Nanobody substitutions against a DUF4926 domain

The nanobody covers a surface formed by strands, a loop and a short stretch of helix on its target, a DUF4926 domain-containing protein from Cytophagales.

Target sequence, possibly one domain of the protein: MDELKLYNVVALTRAISEHNLRRGDIGVLIDIGPNSHYMLEFADRNGVTYAMPIVSIEGLIKVYLHADMVE

Starting nanobody: EVQLVESGGGVVQPGGSLRLSCAASGFTFSSYFLYWYRQAAGIERELIASIDIKGVPSYVDSVKGRFTISRDNSENTMYLQMNSLRAEDTGLYYCAARNARNGGRRPPGGADYWGQGTLVTVSS

Co-folded model of the target and the binder:
């Protein structure tokens, strides 16, 4: 898979209840692990990380932004 | 000066158990997310487990159910309990730490600090 790279924005396809995360929550890919597993970072608007789960490719989807909506 | 020092590695038979420790100093331990990585000879290091500041763990599938990550903030130490060890678990095990501050705006790589590693050998 050549689409998922560090700092891609991703959304959860299903909840991760032990991390208090819901389907659709938005995070950032911060490390690439083995066998299509990824470490994600979920941070609040103050930049404080509140969850950093390891998620398989089936549990996430890449978020694409419109070219006129940067950031 | 920041230090992360792993210990507890050794030689064990398949099906055996080991407990790794990662002793930390030089930073506010309770404010950091912590990880274990491992590296077999000739292979890139691989992420295996993480634990957040509230003690909630996460694992890759290959170790889930066999390994348990934990932390003791009063001792500035993270642990990895490894059970049901297999030959493919052989490798150099590293701890790593990432500050909860400035999330989402950091350089790539996932960790601020790394240990030197402790060797685990699983052989019959």
């Amino acid at each position: 898979m050549d689409e998922l790279k560090l700092y891609n924005v991703v959304a959860l396809t299903r909840a991760i209840s032990e991390h208090n995360l819901r389907r659709g929550d938005i995070g950032v890919l911060i490390d690439i692990g083995p066998n299509s597993h990824y470490m994600l970072e979920f941070a609040d608007r103050n930049g404080v990380t509140y969850a950093m789960p390891i998620v398989s490719i089936e549990g996430l989807i890449k978020v694409y932004l419109h070219a006129d909506m940067v950031e | 000066e920041v230090q992360l020092v792993e210990s507890g590695g050794g030689v064990v038979q398949p099906g055996g158990s080991l407990r790794l420790s990662c002793a930390a100093s030089g930073f506010t331990f309770s404010s950091y997310f912590l990880y274990w990585y491992r590296q077999a000879a000739g292979i890139e290091r691989e992420l295996i487990a993480s634990i957040d500041i509230k003690g909630v763990p996460s694992y890759v599938d290959s170790v889930k159910g066999r390994f348990t990550i934990s932390r003791d903030n009063s001792e500035n130490t993270m642990y990895l309990q490894m059970n049901s060890l297999r030959a493919e678990d052989t490798g150099l095990y590293y701890c790593a730490a990432r500050n909860a501050r400035n999330g989402g705006r950091r350089p790539p790589g996932g960790a601020d600090y790394w240990g030197q590693g402790t060797l685990v050998t699983v052989s019959s």

All structures and outcomes here are computed predictions, and none has been checked by experiment. Each candidate is made from, and compared with, the best design so far, called the reference. Numbering is sequential along each chain, without an antibody scheme, and residues belong to the nanobody unless marked as the target's.

Does changing Tyr35 to Met in CDR1 improve, impair or maintain binding?

Prediction: It likely improves binding. The starting design has no reliable placement on the target, whereas Met35 settles against target Met39 and Met52. A flexible, nonpolar side chain may fit these methionines better than a rigid ring. This candidate becomes the reference.

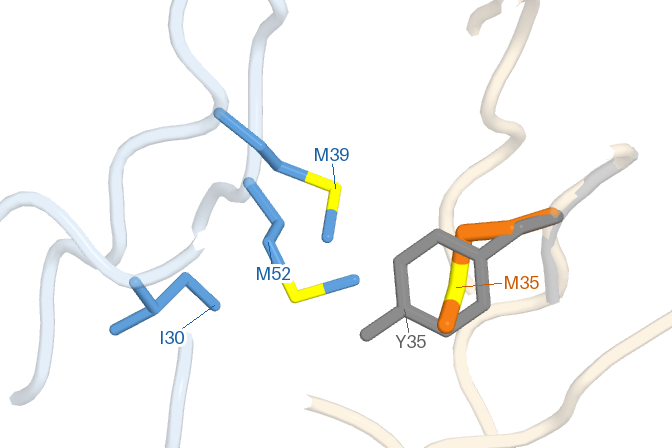
Tyr35 to Met beside target Ile30, Met39 and Met52, with the old side chain gray, the new one orange and target residues blue. Here and below, any dashes link polar atoms that lie close in one sampled model; some don't hold up in repeat predictions, and the text doesn't count them.

If we change Arg98 to Lys in CDR3, does the nanobody hold the target any differently?

Prediction: Not really, and the reference stays. Both side chains lie against target Ile30 and Met52 and form a salt bridge with target Glu41, so either long, positive residue seems to serve at this stage.

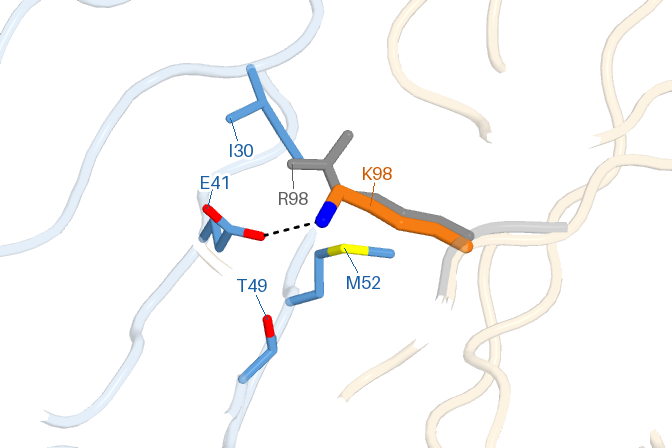
Arg98 to Lys with target Ile30, Glu41, Thr49 and Met52.

Suppose only candidates that improve binding are kept. Does Ser58 to Phe in CDR2 qualify?

Prediction: It does not; expected binding falls. Ser58 rests against target Pro53 and Ile54 and hydrogen-bonds to the latter's backbone. With Phe, the nanobody cannot be placed reliably, perhaps because the ring needs more room and lacks a hydroxyl.

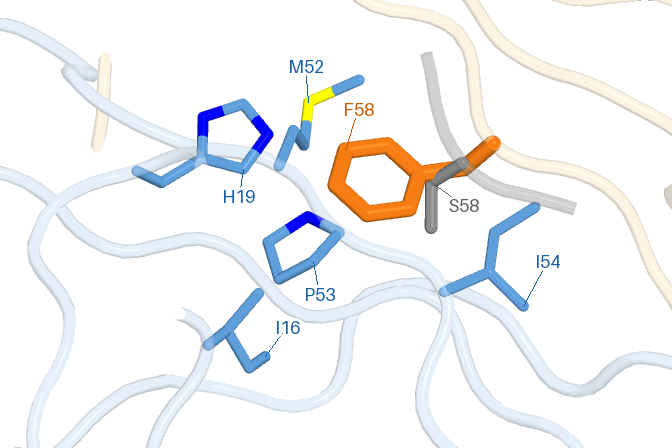
Ser58 to Phe with target His19, Pro53 and Ile54.

What verdict would you give Ser50 to Tyr, Arg98 to Ser and Gly104 to Thr together?

Prediction: Very unfavourable; modelled binding drops sharply. In the reference, Ser50 in CDR2 hydrogen-bonds to the backbone of target Met52, while Arg98 and the Gly104 backbone in CDR3 engage target Glu41. The candidate has no dependable bound arrangement, and no single substitution can be blamed.

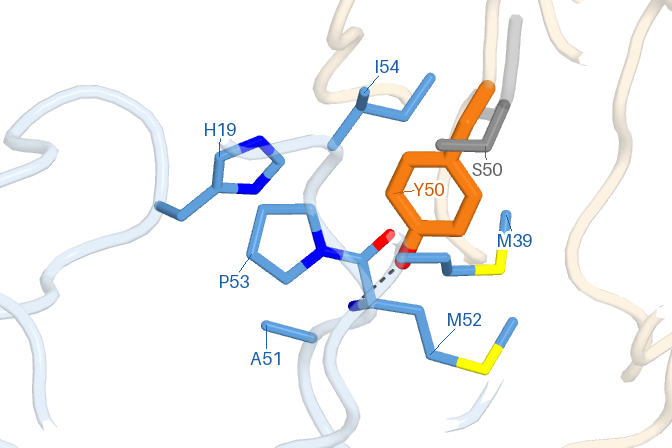
Ser50 to Tyr with target Met39, Met52 and Ile54.

With Arg98 to Lys, Ala100 to Lys and Asn102 to Arg, all in CDR3, does the candidate retain less affinity than the reference?

Prediction: No, it is expected to have more, and all three carry forward. Lys98 preserves the arginine's contacts. Lys100 keeps the backbone pairing with target Thr49, adds a further hydrogen bond to it and, along with Arg101, leans on target Val48. Where Asn102 only grazes target Gly47, Arg102 bonds to it backbone to backbone, replacing Gly103 in that role, and forms a salt bridge with target Glu41. The gain may reflect a closer fit along the target loop.

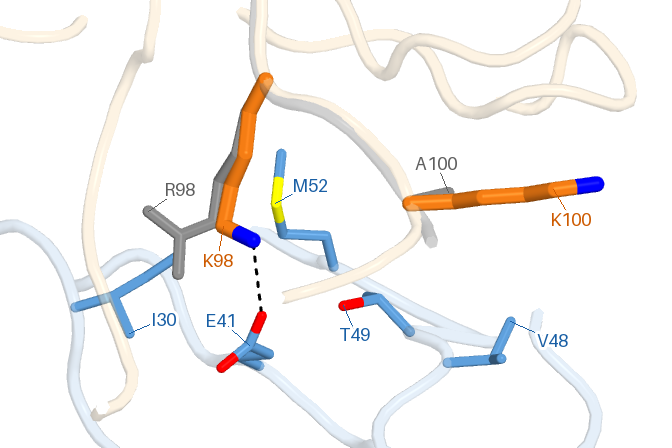
Arg98 to Lys and Ala100 to Lys with target Glu41, Val48 and Thr49.

Do Asp52 to Ser in CDR2, plus Asn99 to His and Gly103 to Pro in CDR3, improve, impair or maintain binding?

Prediction: They likely improve it, and all three join the reference. Asp52 only brushes target His19, and none of the new residues makes a lasting contact, although Phe33 gains packing against target Tyr50. The benefit may be indirect, through loop shape, and cannot be assigned to one substitution.

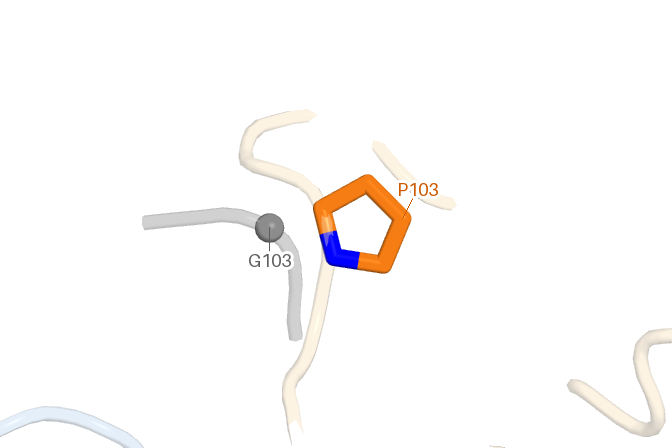
Gly103 to Pro, with no target residue near enough to draw.

If we return Arg102 to Asn, does the hold on the target change?

Prediction: Not really; modelled binding is about the same. The salt bridge from position 102 to target Glu41 disappears, which suggests it is dispensable, perhaps because Lys98 already pairs with that charge. The reference keeps Arg102.

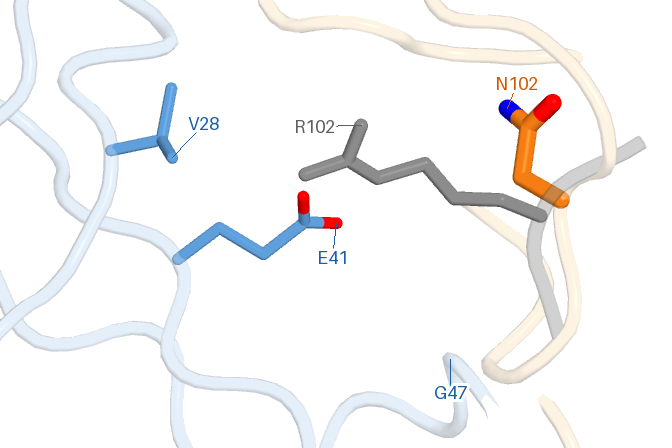
Arg102 to Asn with target Val28, Glu41 and Gly47.

Does Gly110 to Asn in CDR3 qualify as a gain in binding?

Prediction: It does not; computed binding is flat. Gly110 skims target Ile30, while Asn110 lies against target Asp31 and hydrogen-bonds to it. The new bond may only repay the cost of removing water from these polar groups. Gly110 stays.

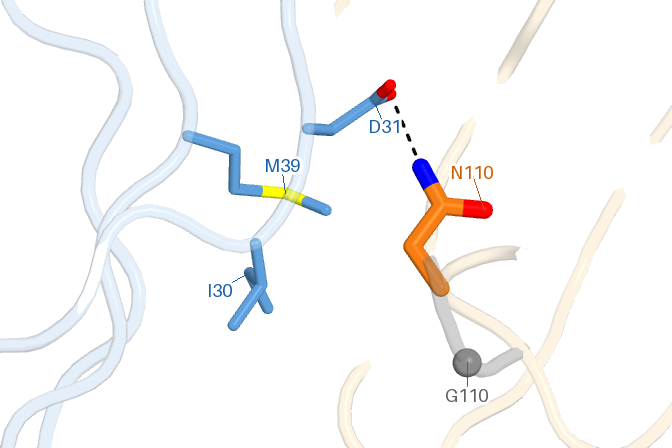
Gly110 to Asn with target Ile30, Asp31 and Met39.

What is your verdict on Pro107 to Ser in CDR3?

Prediction: Favourable; expected binding rises, and Ser107 carries forward. Pro107 hardly reaches target Tyr7 and Ser107 has no stable contact, but Arg105 now rests on that tyrosine. Removing the proline may let the loop position this neighbour better.

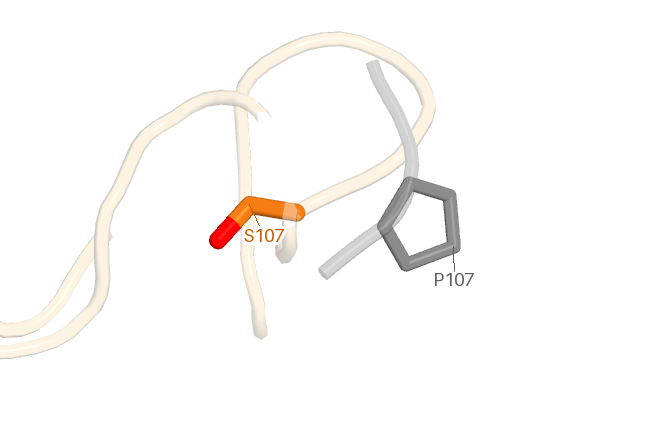
Pro107 to Ser, with the old binder laid onto the new pose and no target residue close enough to draw.

Do Ser31 to Asp in CDR1, Met35 to Tyr and Ser52 to Asp leave less affinity than the reference has?

Prediction: Yes, far less is expected. Position 31 makes no steady contact either way, Tyr35 still meets target Met39 and Met52, and Asp52 grazes target His19. Gly109 gains a backbone bond with target Ile30, but Lys98 loses its packing there and Ser50 parts from target Ile54. The bulkier tyrosine may shift the interface, though its effect is not isolated here.

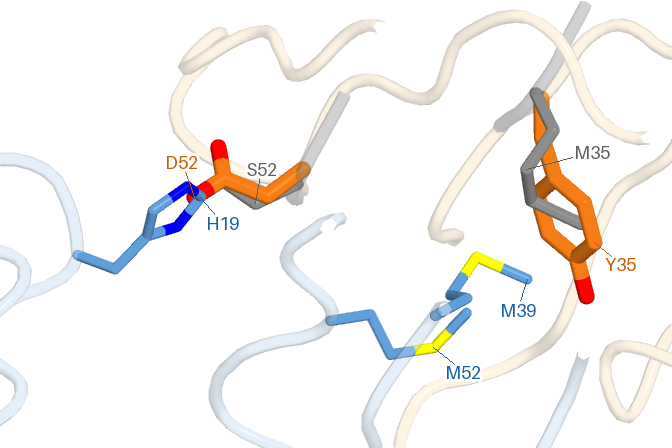
Met35 to Tyr and Ser52 to Asp with target His19, Met39 and Met52.

Would Ser50 to Ile, Val56 to Asp and Arg101 to Ile improve, impair or maintain binding?

Prediction: They likely impair it greatly. Ile50 contacts target Met39, Met52 and Ile54 but gives up serine's hydrogen bond. In CDR2, Asp56 loses most of valine's packing on target Glu18 and His19, possibly through repulsion by the glutamate. Ile101 likewise draws away from target Val48. New contacts elsewhere apparently do not compensate.

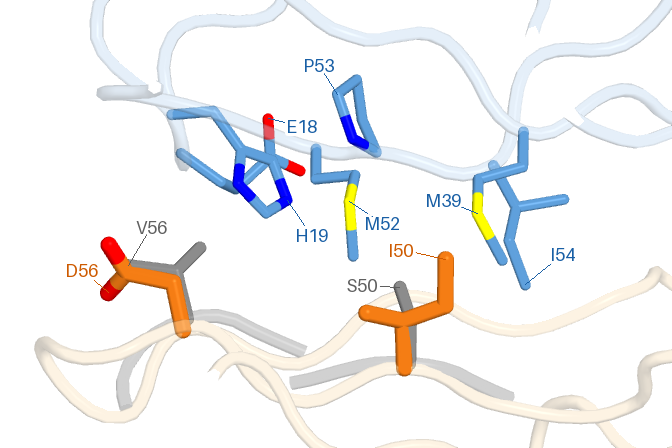
Ser50 to Ile and Val56 to Asp with target Glu18, His19, Met52 and Ile54.

If we change Phe33 to Ile in CDR1, does the nanobody hold on any differently?

Prediction: Yes, its modelled hold is far weaker. Phe33 spans target Thr49, Tyr50, Ala51 and Met52, whereas Ile33 reaches only the first and last. Ser50 also loses its packing on target Ile54. This target loop seems to need a broad ring, beyond hydrophobicity alone.

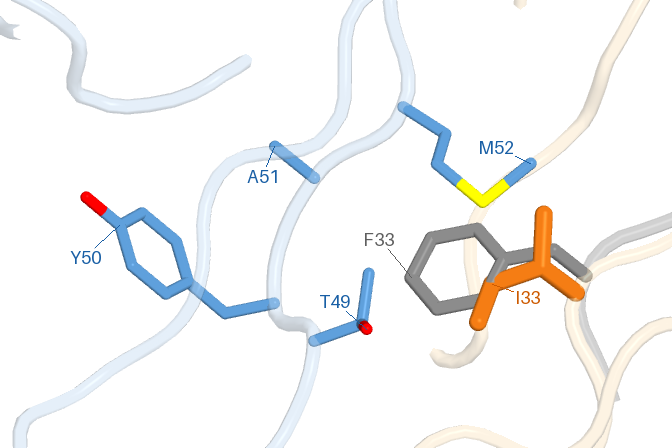
Phe33 to Ile with target Thr49, Tyr50, Ala51 and Met52.

If improved binding is the requirement, do Phe33 to Tyr, Ser58 to Thr and Lys100 to Asn qualify?

Prediction: They do not; expected binding falls steeply. Tyr33 loses target Tyr50 and Ala51, Thr58 loses a hydrogen bond that Ser58 now makes to target His19, and Asn100 leaves target Val48. Ser50 also loses its contacts. Despite gains at Val60 and Gly109, these changes together appear to spoil a close fit.

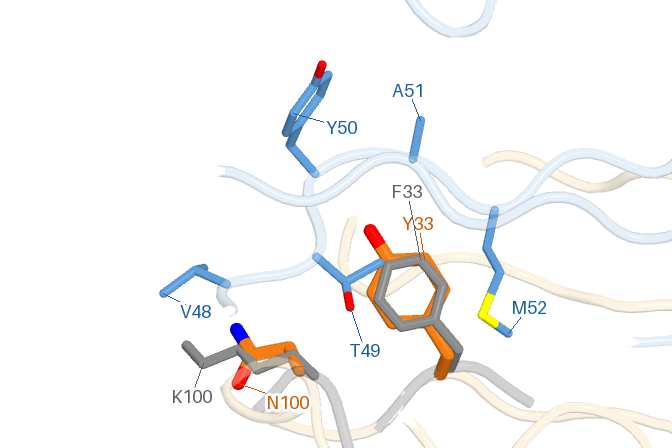
Phe33 to Tyr and Lys100 to Asn with target Val48 through Met52.

How would you judge Gly110 to Tyr for binding?

Prediction: Very unfavourable; computed binding drops a long way. Gly110 lightly touches target Ile30 and Met39, while Tyr110 finds no steady partner. The backbones of Arg106 and Ser107 gain hydrogen bonds to target Tyr7, so the large ring may push CDR3 into a less suitable shape.

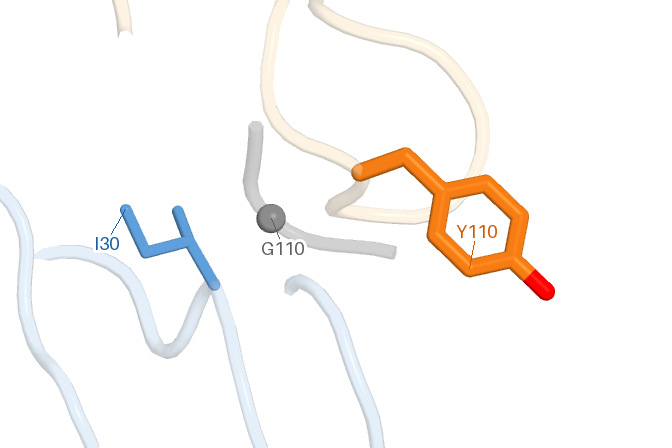
Gly110 to Tyr with target Ile30.

Does returning Lys98 to Arg leave less affinity than the reference has?

Prediction: Yes, less is expected. Arg98 keeps the salt bridge to target Glu41 and packing on target Met52 but loses target Ile30, and Gly104 loses its backbone bond to that glutamate. The exchange is neutral in the earlier design, so the altered surroundings may leave less room for arginine's broad tip.

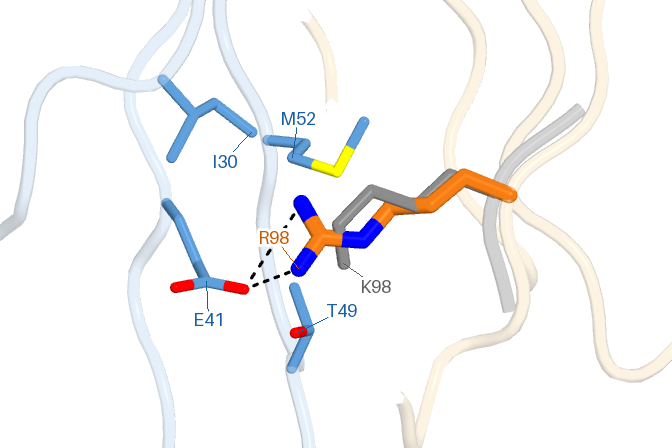
Lys98 to Arg with target Ile30, Glu41, Thr49 and Met52.

Do Ser58 to Gln, Lys98 to Ile and Lys100 to His improve, impair or maintain binding?

Prediction: They likely impair it severely. No trustworthy placement remains. The candidate replaces the small hydroxyl beside target Ile54, the charge paired with target Glu41 and the long chain on target Val48. Any of these could matter, and their shares cannot be separated.

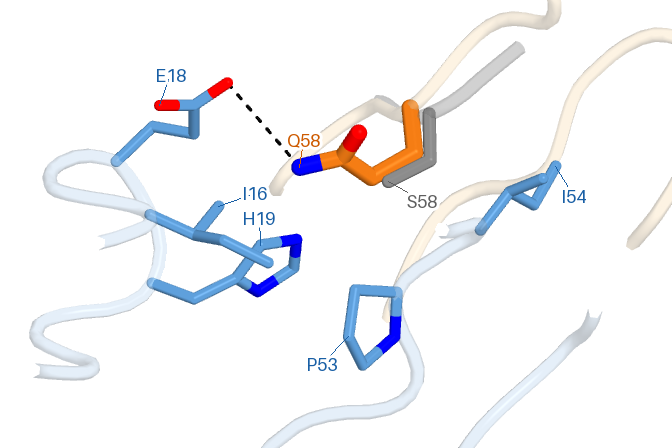
Ser58 to Gln with target His19, Pro53 and Ile54.

If we change Ser107 to Thr, is the target held any differently?

Prediction: Not really; the expected hold is much as before. Ser107 has no lasting contact and Thr107 merely brushes target Tyr7, so either small polar residue seems acceptable. The reference keeps Ser107.

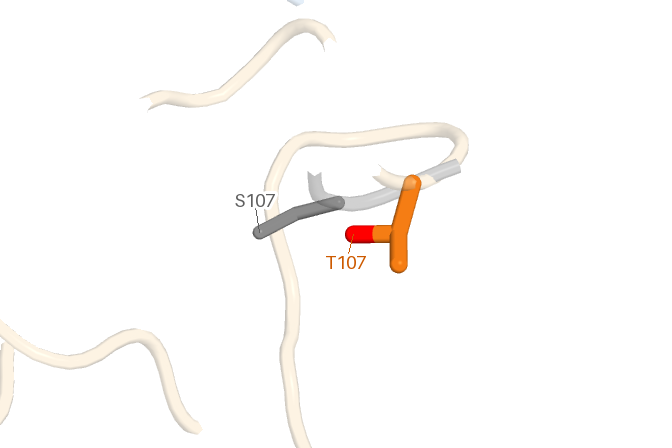
Ser107 to Thr, with no target residue near enough to show.

Does Ser58 to Thr alone qualify as an improvement?

Prediction: It does not; modelled binding goes down. Thr58 keeps the contacts with target Pro53 and Ile54 but loses the hydrogen bond to target His19. Ser50 also loses its bond to the backbone of target Met52, although Val60 gains packing on target Ile54. Even an added methyl group may disturb this site.

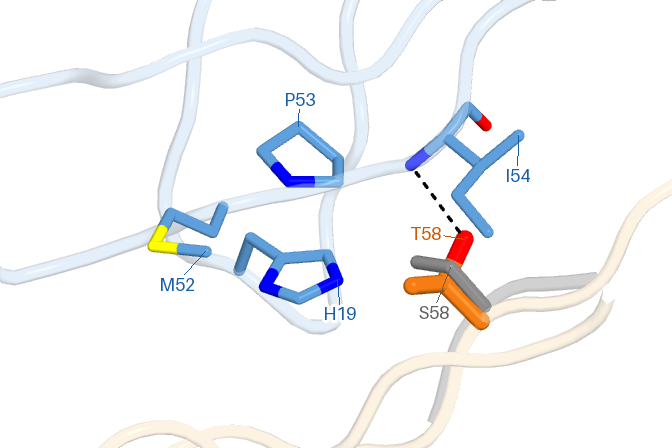
Ser58 to Thr with target His19, Met52, Pro53 and Ile54.

What verdict fits Val56 to Asn, Lys100 to Thr and Gly110 to Glu?

Prediction: Very unfavourable; expected binding is much lower. Asn56 scarcely reaches target Glu18 and His19, Thr100 keeps its bonds to target Thr49 but loses target Val48, and Glu110 finds no stable contact. Pro57 and Pro108 gain contacts, while Gly104 loses target Glu41. Reduced nonpolar packing is a plausible cause, but no substitution is isolated.

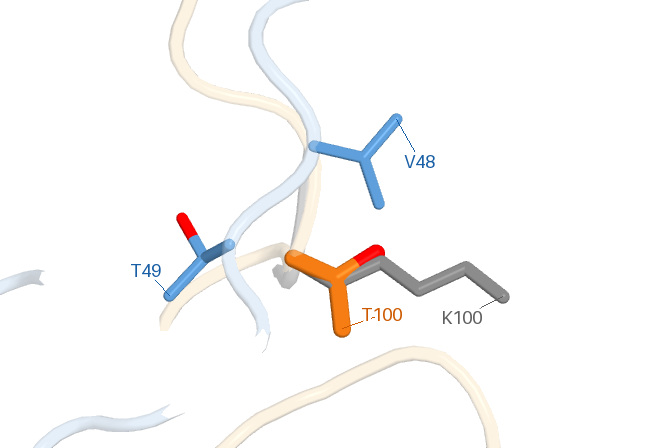
Lys100 to Thr with target Val48 and Thr49.

The best design overall is the reference established by Pro107 to Ser, which also carries Met35, Ser52, Lys98, His99, Lys100, Arg102 and Pro103. It is predicted to bind far better than the start, with a confidently modelled interface.

Final nanobody: EVQLVESGGGVVQPGGSLRLSCAASGFTFSSYFLMWYRQAAGIERELIASISIKGVPSYVDSVKGRFTISRDNSENTMYLQMNSLRAEDTGLYYCAAKHKRRPGRRSPGGADYWGQGTLVTVSS

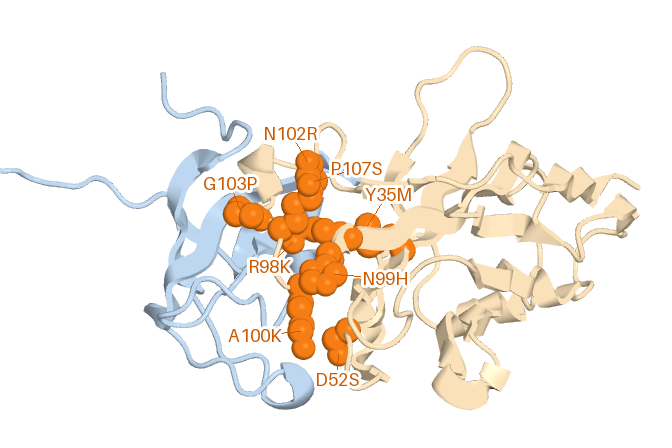
The whole final complex, with the target pale blue, the nanobody pale orange and side chains that differ from the start as orange spheres.

Against this target, the predictions favour a nonpolar centre, with the Phe33 ring across target Thr49 to Met52 and flexible Met35 against target Met39 and Met52. Beside it, they favour Lys98, which both packs and pairs with target Glu41, and long side chains at 100 and 101 along target Val48. In CDR2, they favour small serines at 50 and 58 that bond to the target backbone, and nonpolar Val56 against the helix. Framework residues Tyr37, Glu46, Leu47, Val60 and Asp61 extend the interface, though no candidate varies them.

The predictions tolerate some variety at 102 and 107, but argue against enlarging Ser58, trading Phe33 for isoleucine, restoring Tyr35, Arg98 or Pro107, or placing a bulky ring at 110.